The target was a DNA breaking-rejoining protein from Pseudomonas, possibly a single domain of it: MKTWIAAVMVAMISLCAHAADTPAPRVEPIAFKAGVDSVVIKQSIKGNQTAEYTFNARAGQVLTVDFKPSKTSAYFNINAKGADSALFNGSIMGNHFLGPLPADGEYTVQVYLMRNAARRAEVASYALSVSLAQGDAAGAKTKR

The starting antibody Fv, numbered sequentially along each chain, was: VH: QVQLQESGPGLVKPSQTLSLTCSFSGFSLTGSGEAVGWIRQPSGKGLEWLAYIFGVDVPTHNPSLKSRLTISKDTSKNQVSLKITSVTAADTAVYFCARSQAGTILYWGQGTLVTVSS VL: DIQMTQSTSSLSASVGDRVTITCRASQRIYFNLAWYQQKPGKAVKLLIYYSDKLQSGVPSRFSGSGSGTDYTLTISSLQQEDFATYFCQQQNNFPFTFGQGTKLEIK

The predicted pose of the binder on its target:
């Protein structure tokens, strides 16, 4: 009974050491130029590297994301700044998102490799299309 | 198991308001990329998207009809409603309820015919 | 609005034929295209989504391809139950517009 407490303490230290091996994400703001509401990004990631593409949006604007990876082990998520869970999880839902954004703020499209592929130091190239269109202003709720 | 059932008036007089209800089961309309909405087809003609309402309670409308369209949902009843004001003979069509994810219609209702006639 | 054009409104074919139906968008739609099958008296059915993804329960003789503005639906060996009207629809921008349809008839 008492020896199990020591084993739990050692396992917890090992988990902390694994978390320290994750590299900082590559962060790139998306520039939607005047008269252009979409961007195509062609890039690659390797191993535990992630890529984060940031933009600002208003509530009710419609985001479309299309993802064409070279490997089926690459995915993307969509996160709203300050939210405690992803708006979209590509590892579950696939390579395409379309929907209205729920709030004003900053959003991130995050590209990553699944855990096993990341540990094998796999490389994936991809084409990522991000479009932000004006939604239906009559239906959008603007926060204060 | 996913079911969508349209309910509507059958006949509507010109200048009046057409009201449609979609009752659905087998899913909850809660996700930001998930929508329920309406497509119509005039006799012998193509399909026209009218409106979606998303799980985050954001409606979207066909801009050519937006001033006449109101879409709403009642989450407690699993229902989505559409109103079309000031109807004319051009609004005679089969009206389909649709469940959409990421803009793609996964499931269609059987459709309900609405005839606009004086 | 993005206009979707199916240049062929009616197509005659025989059982066993390979059939190709085309759909063109007035601007790039980035694979945001679905194909639907409509038969009289039946609910409309999704066949293909995101240009080339086969919907669950749809026979493998159906396939989609294309990029940019030009997309195709192919039936590799036509069956008796495939005589129907086929619509494309884009989901790139509101309004989500449909092609006018291609009616596939028995020869």
């Amino acid at each position: 009974m008492k020896t199990w407490i020591a084993a739990v303490m050692v396992a917890m230290i090992s988990l902390c050491a694994h978390a320290a091996d994750t590299p900082a994400p590559r962060v790139e703001p998306i520039a939607f130029k005047a008269g252009v509401d979409s961007v195509v990004i062609k890039q690659s990631i390797k191993g535990n590297q992630t890529a984060e593409y940031t933009f600002n949006a208003r509530a009710g604007q419609v985001l479309t994301v299309d993802f064409k990876p070279s490997k089926t082990s690459a995915y993307f998520n969509i996160n709203a700044k300050g939210a405690d869970s992803a708006l979209f999880n590509g590892s579950i839902m696939g390579n395409h998102f379309l929907g209205p954004l729920p709030a004003d703020g900053e959003y991130t499209v995050q590209v990553y490799l699944m855990r096993n592929a990341a540990r094998r130091a796999e490389v994936a190239s991809y084409a990522l299309s991000v479009s932000l269109a004006q939604g239906d202003a009559a239906g959008a709720k603007t926060k204060r | 198991q996913v079911q969508l059932q349209e309910s509507g008036p059958g006949l509507v007089k010109p200048s009046q308001t057409l009201s449609l209800t979609c009752s659905f089961s087998g899913f909850s309309l809660t996700g930001s990329g998930e929508a329920v909405g309406w497509i119509r087809q005039p006799s012998g003609k193509g399909l026209e998207w009218l409106a979606y309402i998303f799980g985050v309670d954001v409606p979207t409308h066909n801009p050519s009809l937006k001033s006449r369209l109101t879409i709403s949902k009642d989450t407690s009843k699993n229902q989505v409603s559409l109103k079309i004001t000031s109807v004319t003979a051009a609004d005679t069509a089969v009206y389909f309820c649709a469940r959409s994810q990421a803009g793609t219609i996964l499931y269609w209702g059987q459709g309900t015919l609405v005839t606009v006639s004086s | 609005d993005i206009q979707m054009t199916q240049s062929t409104s009616s197509l005659s074919a025989s059982v066993g034929d390979r059939v190709t139906i085309t759909c063109r968008a007035s601007q790039r739609i980035y694979f945001n295209l679905a194909w639907y099958q409509q038969k009289p008296g039946k609910a409309v059915k999704l066949l293909i989504y995101y240009s080339d993804k086969l919907q669950s329960g749809v026979p493998s003789r159906f396939s989609g391809s294309g990029s940019g503005t030009d997309y195709t639906l192919t039936i590799s060996s036509l069956q008796q139950e495939d005589f129907a009207t086929y619509f494309c629809q884009q989901q790139n921008n509101f309004p989500f517009t449909f092609g006018q349809g291609t009616k596939l008839e028995i020869k």

Every structure and outcome here came from computation rather than an assay.

Introduced into the starting parent, heavy Phe54 to Ile and heavy Val58 to Leu produced a large loss in predicted binding. Both original residues had rested against target Pro100, with Phe54 also covering Leu98. The mutant could not be placed reliably, suggesting that this nonpolar patch needed shape as well as hydrophobicity.

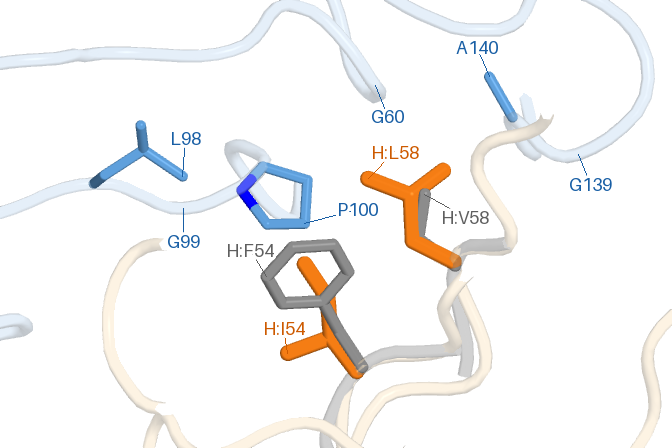
Heavy Phe54 to Ile and Val58 to Leu on the parent's pose, with old side chains gray, new ones orange, and target residues including Leu98 and Pro100 blue. In every panel, a dashed line is a polar contact in that particular model; the text follows the consensus of the predictions, so the two can differ.

Predicted affinity for heavy Asp57 to Gln with light Tyr50 to Asn was severely compromised. Asp57 had made no lasting contact, whereas Tyr50 had leaned on target His96. Losing that ring was a plausible cause, but no dependable complex emerged to check this.

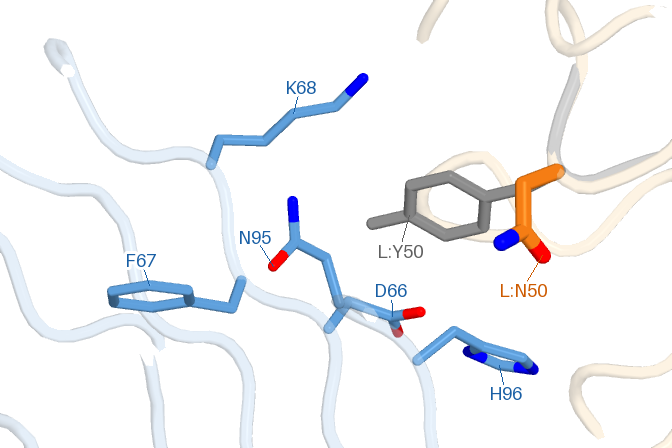
Light Tyr50 to Asn on the parent's pose, near target Lys68 and His96.

Under light Asn92 to Arg, the modelled interface became stronger, and this mutant became the parent. Asparagine had only grazed target Thr64. Arginine lay against it, gained a backbone hydrogen bond there, hydrogen-bonded to target Ser129 and formed a salt bridge with Asp66. Length and positive charge apparently suited this polar strand surface.

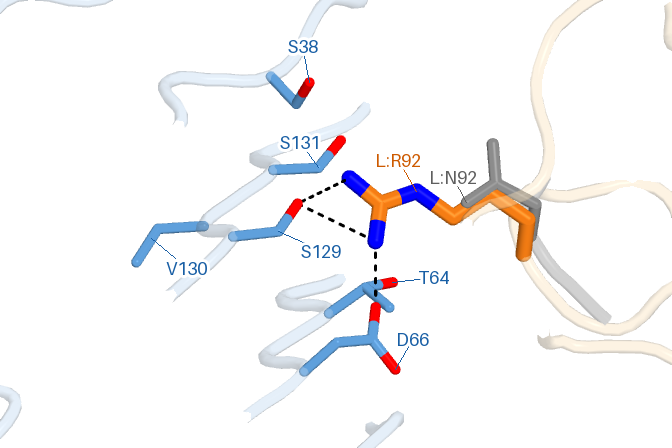
Light Asn92 to Arg, near target Thr64, Asp66 and Ser129.

In this new parent, heavy Pro59 to Leu and heavy His61 to Tyr reduced predicted binding. Both new residues met target Lys141, with Leu59 also reaching Lys143. However, the hydrogen bonds from His61 to target Asp136 vanished, as did packing by heavy Lys66 and Ala102. The new contacts seemed a poor exchange.

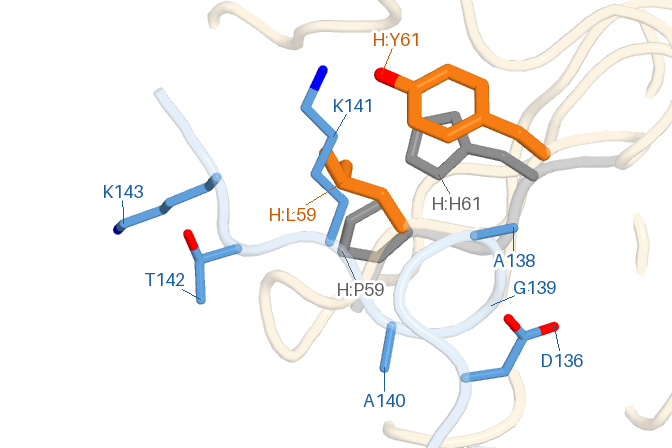
Heavy Pro59 to Leu and His61 to Tyr, near target Asp136, Lys141 and Lys143.

Computed affinity for heavy Glu34 to Asp was essentially unaltered, and the parent was kept. Neither acid engaged the target consistently, which probably explained the tolerance, although heavy Ala102 stopped packing against target His96.

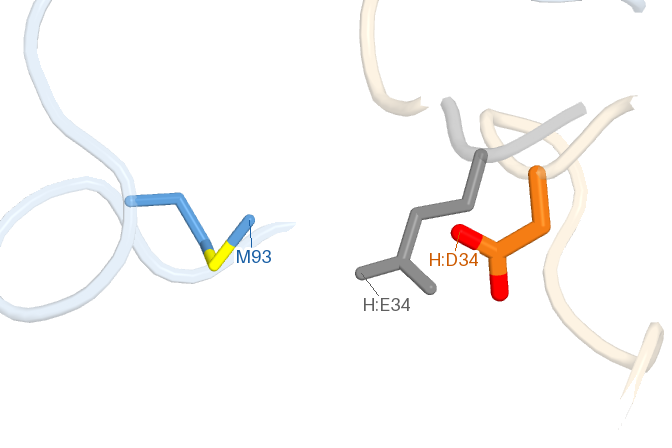
Heavy Glu34 to Asp, shown with target Met93.

With heavy Thr60 to Arg and light Tyr50 to Phe, the predicted interface became weaker. Thr60 had skimmed target Asp136, while arginine hydrogen-bonded to the backbone of target Gly60. Phe50 kept target His96 and added Asp66, Phe67 and Asn95. Perhaps outweighing these gains, light Lys53 approached the similarly charged target Lys68, and light Arg92 lost its backbone hydrogen bond.

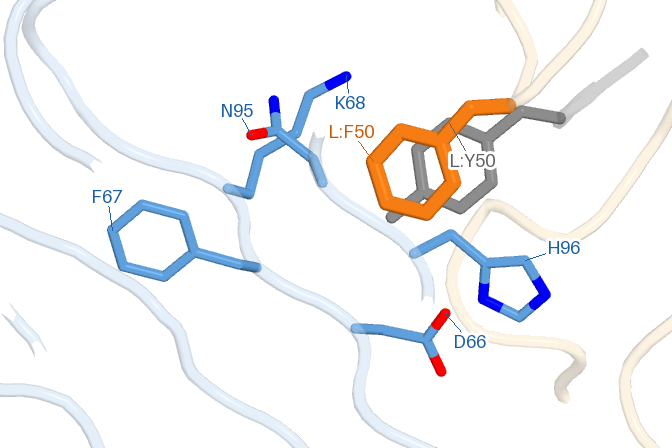
Light Tyr50 to Phe, near target Asp66, Phe67, Asn95 and His96.

Placed in the parent, light Phe94 to Lys produced a loss in computed binding. The ring had only brushed target Gln134 and Gly135, whereas lysine formed a salt bridge with Asp136. Meanwhile, light Arg92 lost its backbone hydrogen bond to target Thr64. The new charge pair may not have repaid that loss and the cost of shedding water.

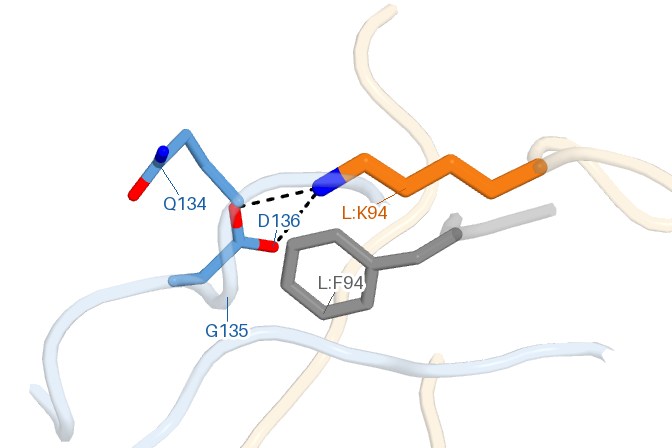
Light Phe94 to Lys, near target Gln134, Gly135 and Asp136.

Expected affinity for light Arg92 to Tyr fell sharply. Arginine had engaged target Thr64, Asp66 and Ser129, but the mutant had no convincing bound arrangement. A rigid, neutral ring presumably could not replace a flexible cation beside the aspartate.

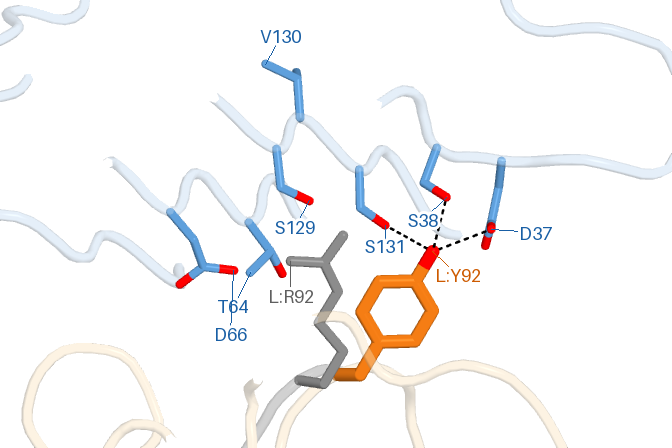
Light Arg92 to Tyr, shown with target Thr64, Asp66 and Ser129.

Under heavy Phe54 to Ile and light Phe94 to Met, the modelled interface became much weaker. Phe54 had covered target Pro100, while Phe94 had made only marginal contact. That cast suspicion on position 54, though the mutant's placement was uncertain and neither mutation was tested alone.

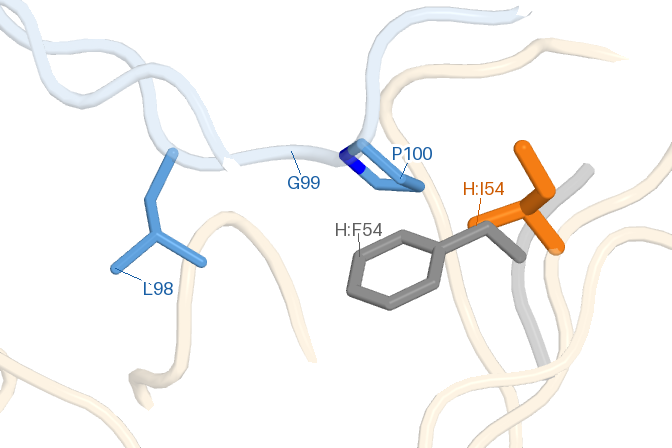
Heavy Phe54 to Ile on the parent's pose, near target Leu98, Gly99 and Pro100.

Together, heavy Ala102 to Thr and light Tyr30 to Asn produced a gain in predicted binding, and both were carried forward. Threonine retained alanine's contacts with target His96 and Phe97. Asn30 traded tyrosine's packing against target Val40 and Ser129 for hydrogen bonds to Asp66 and Ser129. That polar match may have helped, even as light Arg92 lost its backbone hydrogen bond.

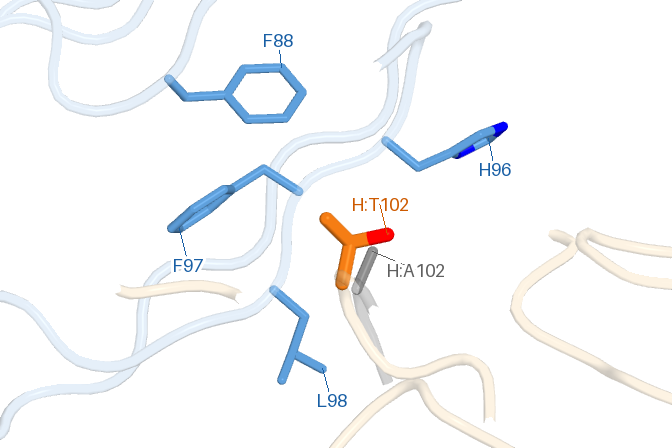
Heavy Ala102 to Thr, near target His96 and Phe97.

Modelled affinity for heavy His61 to Tyr with heavy Thr102 to Ala was compromised. The binder shifted, and alanine kept threonine's packing while gaining a backbone hydrogen bond to target His96. Tyrosine gave up histidine's bonds to target Asp136 and scarcely reached Ala138 and Gly139. Both Tyr61 mutants thus lost the same anchor, suggesting that it mattered.

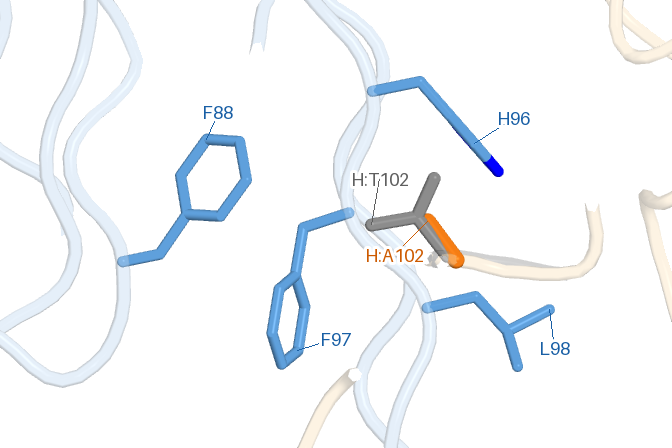
Heavy Thr102 to Ala, near target His96 and Phe97.

With heavy Phe54 to Ile and light Tyr50 to Ser, the computed interface weakened. In a shifted complex, isoleucine still met target Pro100 and added Pro102, but serine lost tyrosine's contact with target His96 and merely grazed Met93. Fresh packing elsewhere apparently could not make up for the missing rings.

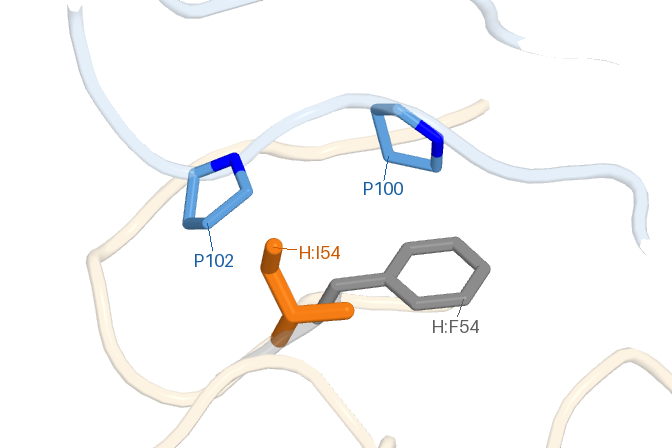
Heavy Phe54 to Ile, with the parent laid onto the new pose, near target Pro100 and Pro102.

Introduced into the parent, heavy Val58 to Ile and heavy Thr102 to Asn increased predicted binding, and both were retained. The larger isoleucine kept target Pro100 and reached Gly60. Asparagine preserved the packing against target His96 and Phe97 and added backbone hydrogen bonds with His96 and Leu98, while light Asn32 also bonded to His96. Fuller packing, better pairing with the strand, or both could have contributed.

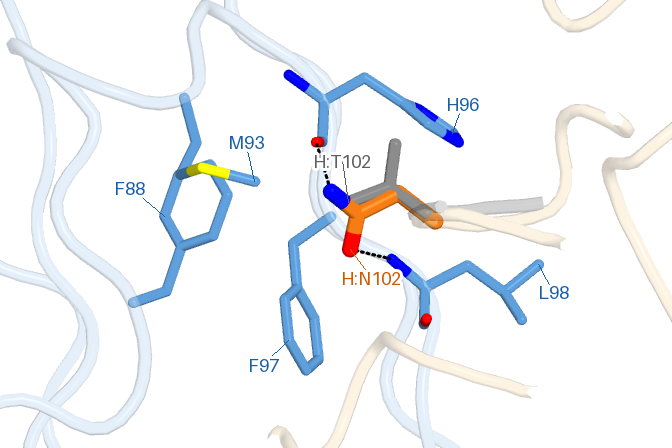
Heavy Thr102 to Asn, near target His96, Phe97 and Leu98.

Predicted affinity for heavy Pro59 to Thr with light Phe31 to Trp declined. Tryptophan met target Lys68 as phenylalanine had, and position 59 remained peripheral. Yet heavy His61 lost packing and a hydrogen bond with target Asp136, and light Asn30 lost its bond to target Asp66. Proline's rigidity may have helped position His61.

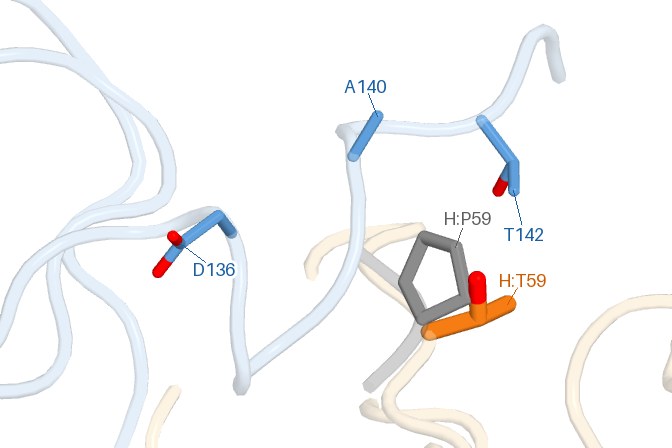
Heavy Pro59 to Thr, near target Asp136 and Ala140.

Under light Asn30 to Leu and light Asn32 to Ser, the modelled interface became neither clearly stronger nor weaker, so the parent stayed. Leucine lost the hydrogen bonds to target Asp66 and Ser129, while serine kept a bond to Asp66 but not His96. The contacts did not explain this tolerance.

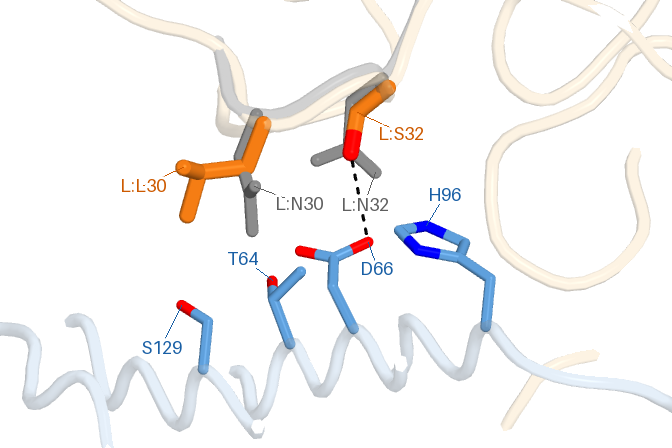
Light Asn30 to Leu and Asn32 to Ser, near target Asp66, His96 and Ser129.

The best design, predicted to bind far better than the start, carried heavy Ile58 and Asn102 with light Asn30 and Arg92: VH: QVQLQESGPGLVKPSQTLSLTCSFSGFSLTGSGEAVGWIRQPSGKGLEWLAYIFGVDIPTHNPSLKSRLTISKDTSKNQVSLKITSVTAADTAVYFCARSQNGTILYWGQGTLVTVSS VL: DIQMTQSTSSLSASVGDRVTITCRASQRINFNLAWYQQKPGKAVKLLIYYSDKLQSGVPSRFSGSGSGTDYTLTISSLQQEDFATYFCQQQRNFPFTFGQGTKLEIK

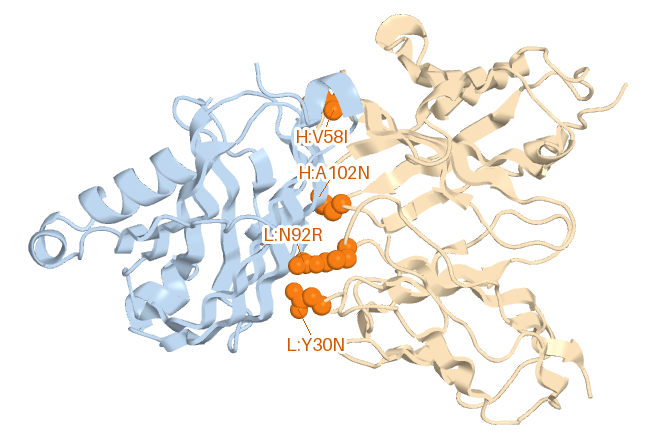
The final complex, with the target pale blue, the binder pale orange and side chains differing from the start as orange spheres.

The predictions favored nonpolar cover over target Leu98 and Pro100, supplied by aromatic heavy Phe54 and light Phe96 and branched heavy Ile58. Around target His96, they favored an amide at heavy 102 to pair with the strand and a tyrosine at light 50. Target Asp136 was best served by heavy His61, with heavy Pro59 and Lys66 retained. Near target Asp66, arginine at light 92 gave the only gain traced to a single mutation, although it was not among the final design's main contacts. Light Asn30 and Asn32 also bonded there but appeared replaceable.

The predictions disfavored tyrosine at light 92 and lysine at light 94. On the less direct evidence of paired mutations, they also argued against tyrosine at heavy 61, removing the rings at heavy 54 or light 50, and gaining peripheral contacts at the expense of the hold on target Asp136.